Biochemist: The target is a HEAT repeat protein from Actinomycetota, possibly just one domain: MPDDIENLVRRLVGGDSTVAPELLDLAKTDNSPILLVAAALVAGAPGDLLTRATASAATTRDRQLVAIATAHLDGDEDRLDGFVRDHLAEHPDNVLVAWIAAQHIDPQR

The starting antibody Fv is: VH: QVQLVQSGAEVKKPGASVKVSCKASGYRSRHPFMNWVRQAPGQGLEWMGNILEFVSKTNYNEKFKNRVTMTRDTSTSTVYMELSSLRSEDTAVYYCARQEGSRYTYWGQGTLVTVSS VL: DIVMTQSPDSLAVSLGERATINCKSSQSLFAESSQKNYITWYQQKPGQPPKLLIYWADTRYSGVPDRFSGSGSGTDFTLTISSLQAEDVAVYYCQNLRYDPFTFGGGTKVEIK

Backbone model:
Amino acid sequence: MPDDIENLVRRLVGGDSTVAPELLDLAKTDNSPILLVAAALVAGAPGDLLTRATASAATTRDRQLVAIATAHLDGDEDRLDGFVRDHLAEHPDNVLVAWIAAQHIDPQR
Amino acid sequence: QVQLVQSGAEVKKPGASVKVSCKASGYRSRHPFMNWVRQAPGQGLEWMGNILEFVSKTNYNEKFKNRVTMTRDTSTSTVYMELSSLRSEDTAVYYCARQEGSRYTYWGQGTLVTVSS
Amino acid sequence: DIVMTQSPDSLAVSLGERATINCKSSQSLFAESSQKNYITWYQQKPGQPPKLLIYWADTRYSGVPDRFSGSGSGTDFTLTISSLQAEDVAVYYCQNLRYDPFTFGGGTKVEIK
């Protein structure tokens, strides 16, 4: 059910690491872009997950989500900052993108 | 500069456990994975697993998943790798490596673990 | 698991000559989402941890001499040292970074002939 994916993503971004195996298991067969992106983030690699997310992305919102995840996993900070700003201007309630954005560098003072 | 300082060499008997630490300084949070890689004497590199620091999610190489545990202490910027039920073939240098994007840019000095009867 | 097959196992090259190291993956390391190949090359000298050389198949890491280059796509990759120097004597490893587990090749030992 769609609620299962939404709940798992909210729990993940809320710090509940116990959802990650379930996200990865669901991502074996479910092509929801947000699920596939979340799974790639917890796996630390694009694998087939981001390729499938690219193929299933039907909206501008989903395509932006894939681009953000790709930039994050690649460590492309300049591109990531621009993509996140553009996305959150239109979709301020996207918890997964907000979670990616919150993972800022915190150097010693 | 990111620096990774590992705990010192260990000598263990078969059946024991070992816990190796890796303390990070100069850490940048946008690269949340710490990886563990081992190298037996005269052999190649073997990926053991990693830990996603923000949620403590671990990904283990299936070869080790029943014997390895990776944990973190955010207050000390330290990650740990514990390998149980040690065998002589677990004798190796154990490295931690900080992932920066899709690459392991920073490596610890390595920790020699010797398993002998 | 992705198998990373390096060849040759060892290589002896005269100073100033070209060294070529091959790495073949059992599955494509090219990701369409990024248009990049998720393979990384490392140099390891005795008693030292591995040192990053090339990432994304062909991108030289900062500070790596330009005599090191990477090429290839999909499943076939090459590390080239255009003019071997004495300090290049080392073992070289490729690594898959597309698929968990993130396996390494078996290594290629480069020596002076």

How does it sit?

Structural biologist: The heavy-chain loops reach from S17 and A20 across V42 to G44 and over to H104. The light chain covers A45 to T51, and both chains meet D74. H: and L: mark the antibody chains, each numbered sequentially, and target residues have no prefix. Every structure and outcome here is a computed prediction, with no laboratory measurement.

Biochemist: In CDR-H1, H:R30 contacts E77, hydrogen-bonds to H104 and forms a salt bridge with D81. What would you expect H:R30G to do to binding?

Structural biologist: Probably weaken it greatly. No reliable pose emerges, suggesting that this arginine anchors the starting arrangement.

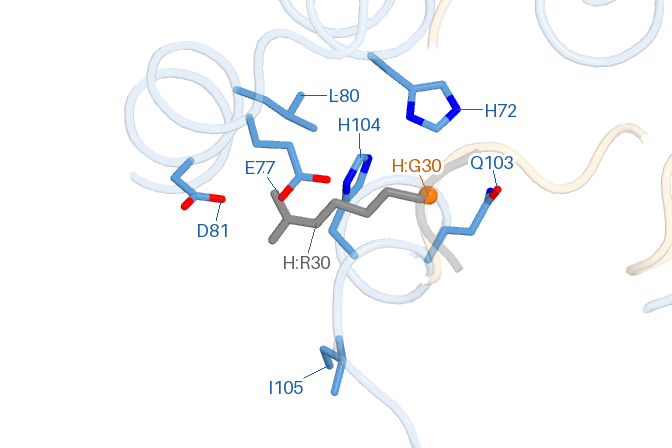
H:R30G near E77, D81 and H104, with the old side chain gray, the new one orange and target residues blue. Each close-up shows one of several predicted models, with close polar atoms joined by dashes; some don't hold up in repeat predictions, and the text doesn't count them.

Biochemist: H:G101 in CDR-H3 grazes L73, D74 and G75. Does H:G101M weaken or strengthen binding?

Structural biologist: It weakens it sharply in the prediction, leaving no trustworthy pose. There may be no room for methionine.

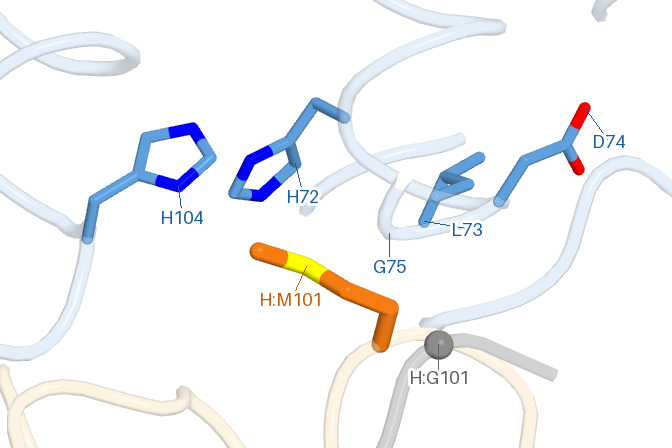
H:G101M beside L73, D74 and G75.

Biochemist: H:Y27 in CDR-H1 only brushes I105 and D106. Is binding enhanced by H:Y27F?

Structural biologist: No, predicted binding is greatly diminished and the placement becomes uncertain. Such faint contacts don't explain why the hydroxyl matters.

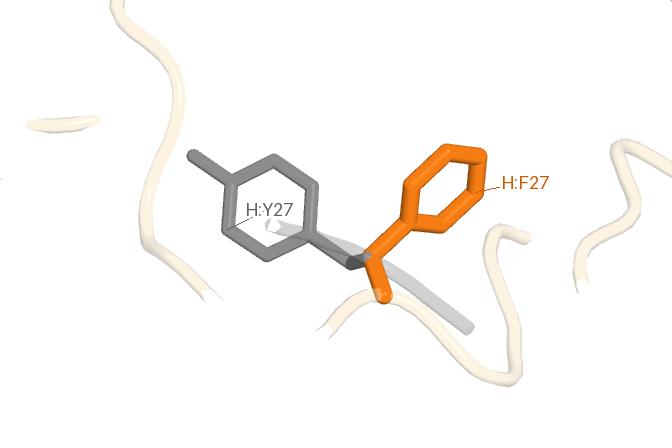
H:Y27F, with no target residue close enough to draw.

Biochemist: L:Y38 in CDR-L1 rests against P46 and D74, hydrogen-bonding to the latter. What do you expect from L:Y38F?

Structural biologist: Probably stronger binding, so this becomes the reference, the best design so far and the base for further substitutions. The ring stays against P46, while L:S34 now hydrogen-bonds to D74 and L:E32 to T51. The hydroxyl seems dispensable when serine can satisfy the aspartate.

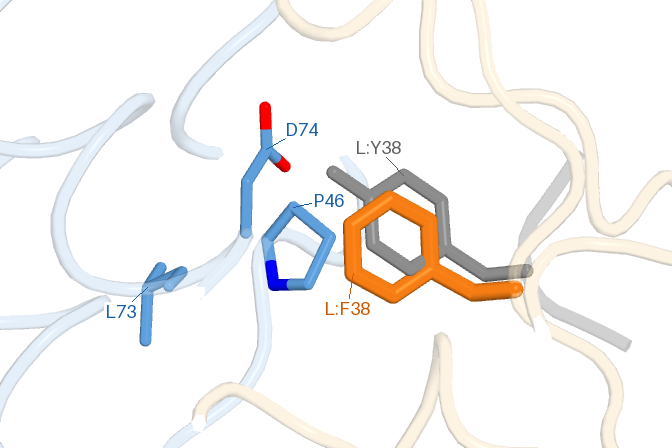
L:Y38F with P46, L73 and D74.

Biochemist: L:Y99 in CDR-L3 lies against G47 and hydrogen-bonds to D48. Does L:Y99L weaken or strengthen binding?

Structural biologist: The model says it weakens. Leucine only skims A45 and G47, probably lacking the reach and polar tip to engage D48.

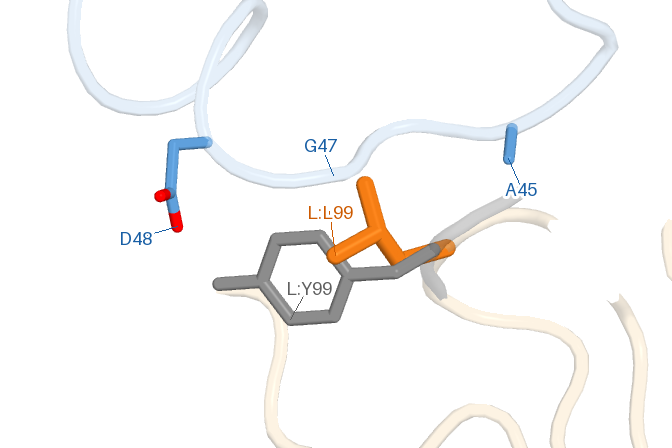
L:Y99L near A45, G47 and D48.

Biochemist: Nearby, L:L97 lightly touches A45 and P46. Does L:L97Y enhance binding?

Structural biologist: No, it is predicted to diminish it severely. Tyrosine makes little contact itself, while H:S102 loses its hydrogen bonds to L73. The bulkier ring may disturb the neighboring loops.

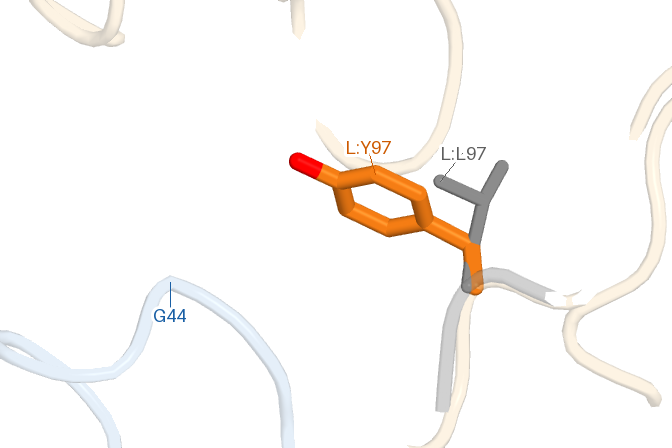
L:L97Y near G44.

Biochemist: L:S33 in CDR-L1 sits against the target's L50. What should L:S33L do?

Structural biologist: Probably weaken binding a great deal, with no dependable pose. Despite the hydrophobic neighbor, the spot may suit only a small or polar residue.

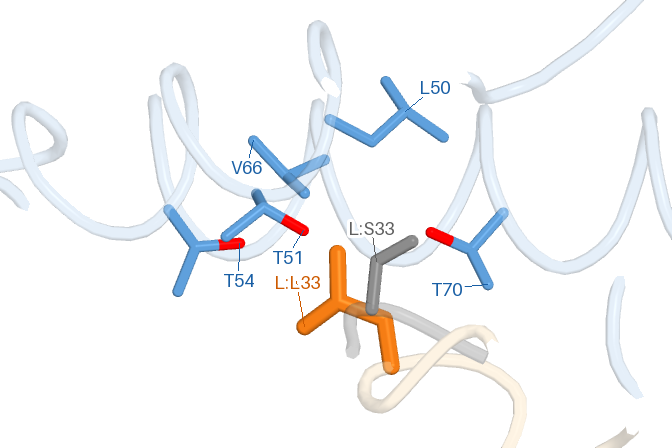
L:S33L among target residues L50, T51 and T54.

Biochemist: Back to L:F38, which leans on P46. Is binding weaker or stronger with L:F38I?

Structural biologist: Predicted to be weaker. Isoleucine loses P46 and just grazes D74. Tyrosine and phenylalanine both reach the proline, so a flat ring likely matters more than hydrophobicity alone.

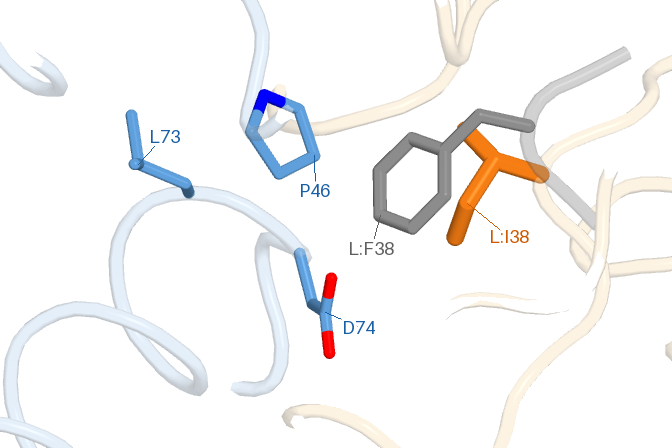
L:F38I beside P46 and D74.

Biochemist: L:R98 in CDR-L3 hydrogen-bonds to the G47 backbone and pairs with D48. Is binding enhanced by L:R98P?

Structural biologist: No, modelled binding is diminished. The pose shifts, and proline merely brushes A45. Having neither a charge nor a backbone NH, it presumably cannot replace those bonds.

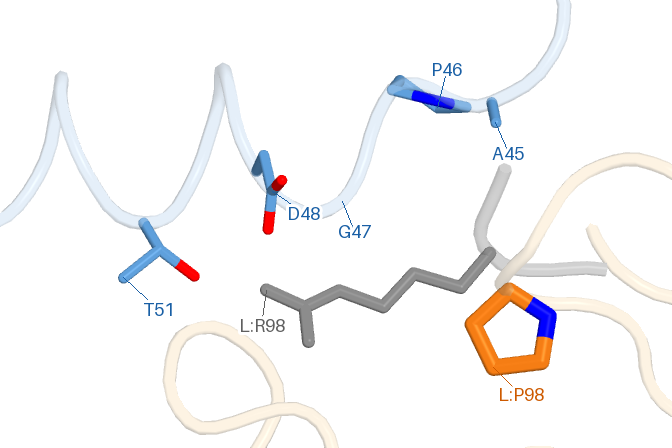
L:R98P near A45, G47 and D48.

Biochemist: In the same loop, L:F102 rests on A45. What would you expect of L:F102Y?

Structural biologist: Probably much weaker binding, and no convincing pose. The added hydroxyl may be crowded or buried without a partner.

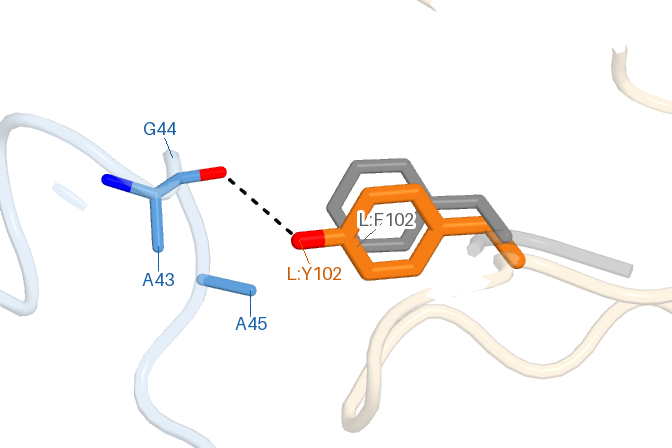
L:F102Y beside A43, G44 and A45.

Biochemist: This round combines H:S29R and H:S102R. H:S29 in CDR-H1 grazes P107, and H:S102 in CDR-H3 hydrogen-bonds to the L73 backbone. Does the pair weaken or strengthen binding?

Structural biologist: It strengthens predicted binding and becomes the reference. H:R102 keeps a bond to L73 and adds a salt bridge with D74, while H:R29 only brushes Q103. The pose shifts, bringing H:L52 onto V42 and H:F54 onto V13 and G14, and H:R30 leaves H104. Charge pairing plausibly helps, but neither substitution can be credited separately.

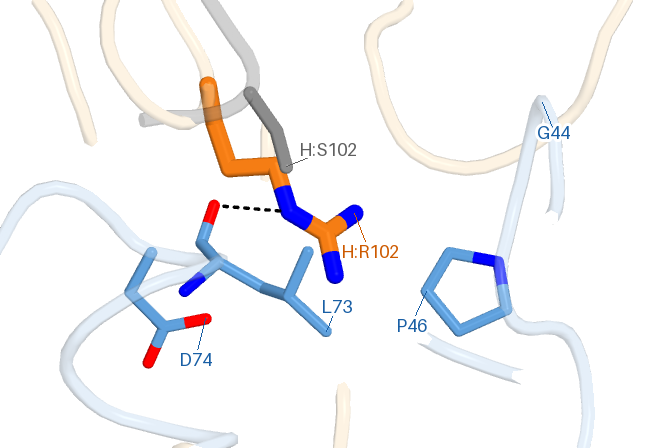
H:S102R with P46, L73 and D74.

Biochemist: H:G101 now skims H72 through G75. Is binding enhanced by H:G101S?

Structural biologist: No, it is predicted to fall steeply, without a reliable pose. Since serine and methionine both fare badly, the loop probably needs glycine's tiny size or backbone freedom.

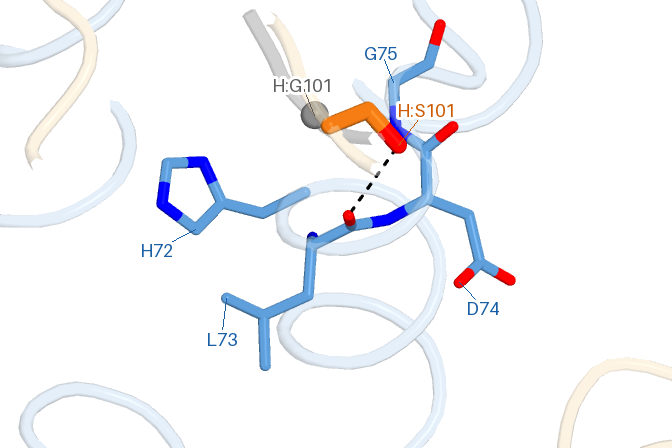
H:G101S alongside H72 through G75.

Biochemist: H:G26 in CDR-H1 has no consistent target contact. What might H:G26D do?

Structural biologist: Probably nothing, so the reference stands. H:R28 gains a salt bridge with D106, but the aspartate itself stays off the target, which may explain the tolerance.

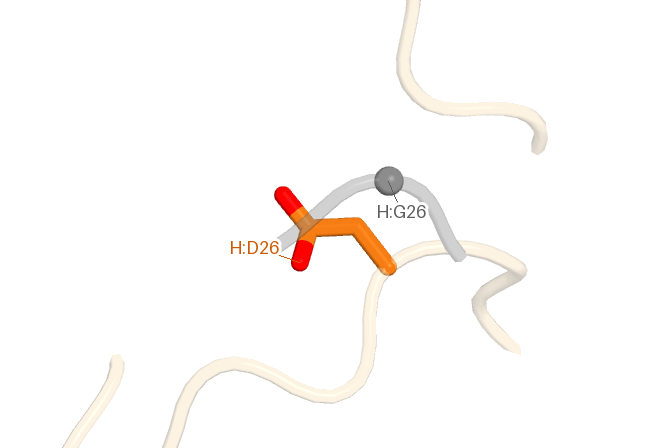
H:G26D, with no target residue within drawing range.

Biochemist: H:L52 in CDR-H2 presses on V42, and L:S34 hydrogen-bonds to D74. Do H:L52M and L:S34Q together weaken or strengthen binding?

Structural biologist: They weaken it drastically in the model, and no credible pose remains. Both lengthen a side chain already in contact, so either could spoil the fit.

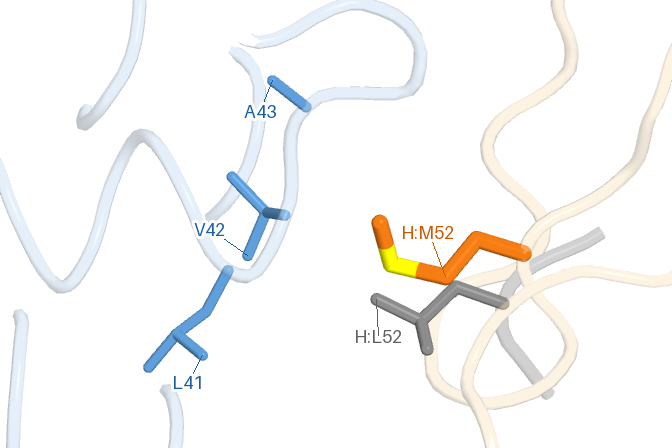
H:L52M near L41, V42 and A43.

Biochemist: H:K57 in CDR-H2 lies against A20. Does H:K57H enhance binding?

Structural biologist: Yes, predicted binding is enhanced, making this the reference. Histidine keeps the A20 contact, and H:F33 gains one with A43. A compact, mostly neutral ring may suit this nonpolar patch better than charged lysine.

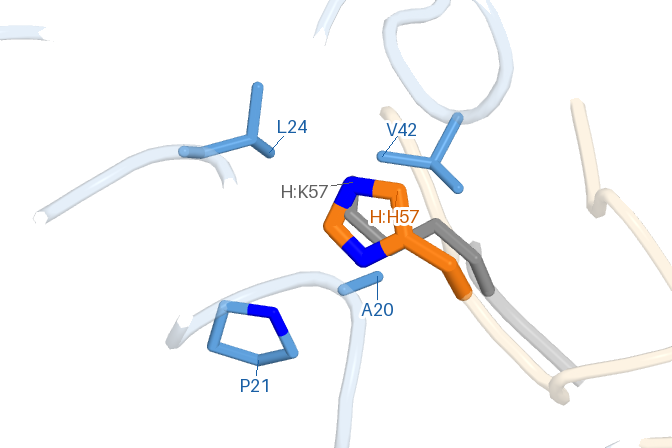
H:K57H with A20, P21, L24 and V42.

Biochemist: H:R30 now only grazes A102 and Q103, while H:V55 in CDR-H2 contacts G15 and D16. What do you expect from H:R30G with H:V55F?

Structural biologist: Probably weaker binding. Glycine forms a backbone hydrogen bond with Q103, and phenylalanine reaches L12, S17, V42 and W99, but H:F54 loses V13 through G15. The new ring may displace its neighbor. Still, H:R30G was costly alone in the starting pose, so the blame is unclear.

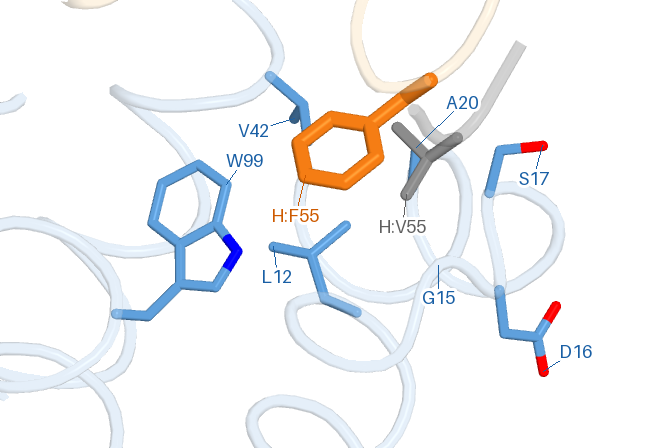
H:V55F among L12, S17, V42 and W99.

Biochemist: Which design comes out best overall?

Structural biologist: The one carrying L:Y38F, H:S29R, H:S102R and H:K57H. Its modelled interface is confident, and its predicted binding is far better than at the start: VH: QVQLVQSGAEVKKPGASVKVSCKASGYRRRHPFMNWVRQAPGQGLEWMGNILEFVSHTNYNEKFKNRVTMTRDTSTSTVYMELSSLRSEDTAVYYCARQEGRRYTYWGQGTLVTVSS VL: DIVMTQSPDSLAVSLGERATINCKSSQSLFAESSQKNFITWYQQKPGQPPKLLIYWADTRYSGVPDRFSGSGSGTDFTLTISSLQAEDVAVYYCQNLRYDPFTFGGGTKVEIK

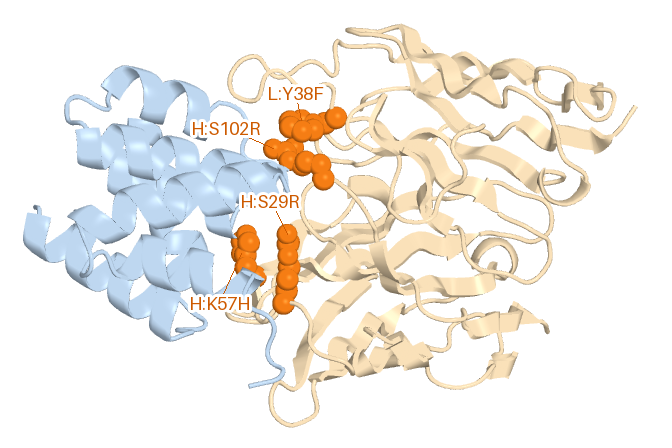
The whole final complex, target pale blue and binder pale orange, with side chains that differ from the start as orange spheres.

Biochemist: So what does this target want from a binder?

Structural biologist: The predictions favor nonpolar side chains over V42 to A45, supplied by H:F33, H:L52 and L:F102. H:F54 covers V13 to G15 and W99, and histidine suits H:57 beside A20.

Around the acidic stretch from D74 to E77, they favor hydrogen-bond donors and positive charges. H:R102 and H:R103 bond to the backbone of L73 and G75, L:S34 bonds to D74, L:K36 pairs with D76, and H:R29 now pairs with E77. L:F38 and L:W56 lay rings against D74.

They also favor keeping H:G101, H:Y27, H:R30, L:R98 and L:Y99, and avoiding extra bulk at L:33 and L:97 or a branched aliphatic residue at L:38. Hydroxyls need judging site by site: the modelled complex does better without one at L:38 and L:102, but much worse without the one at H:27.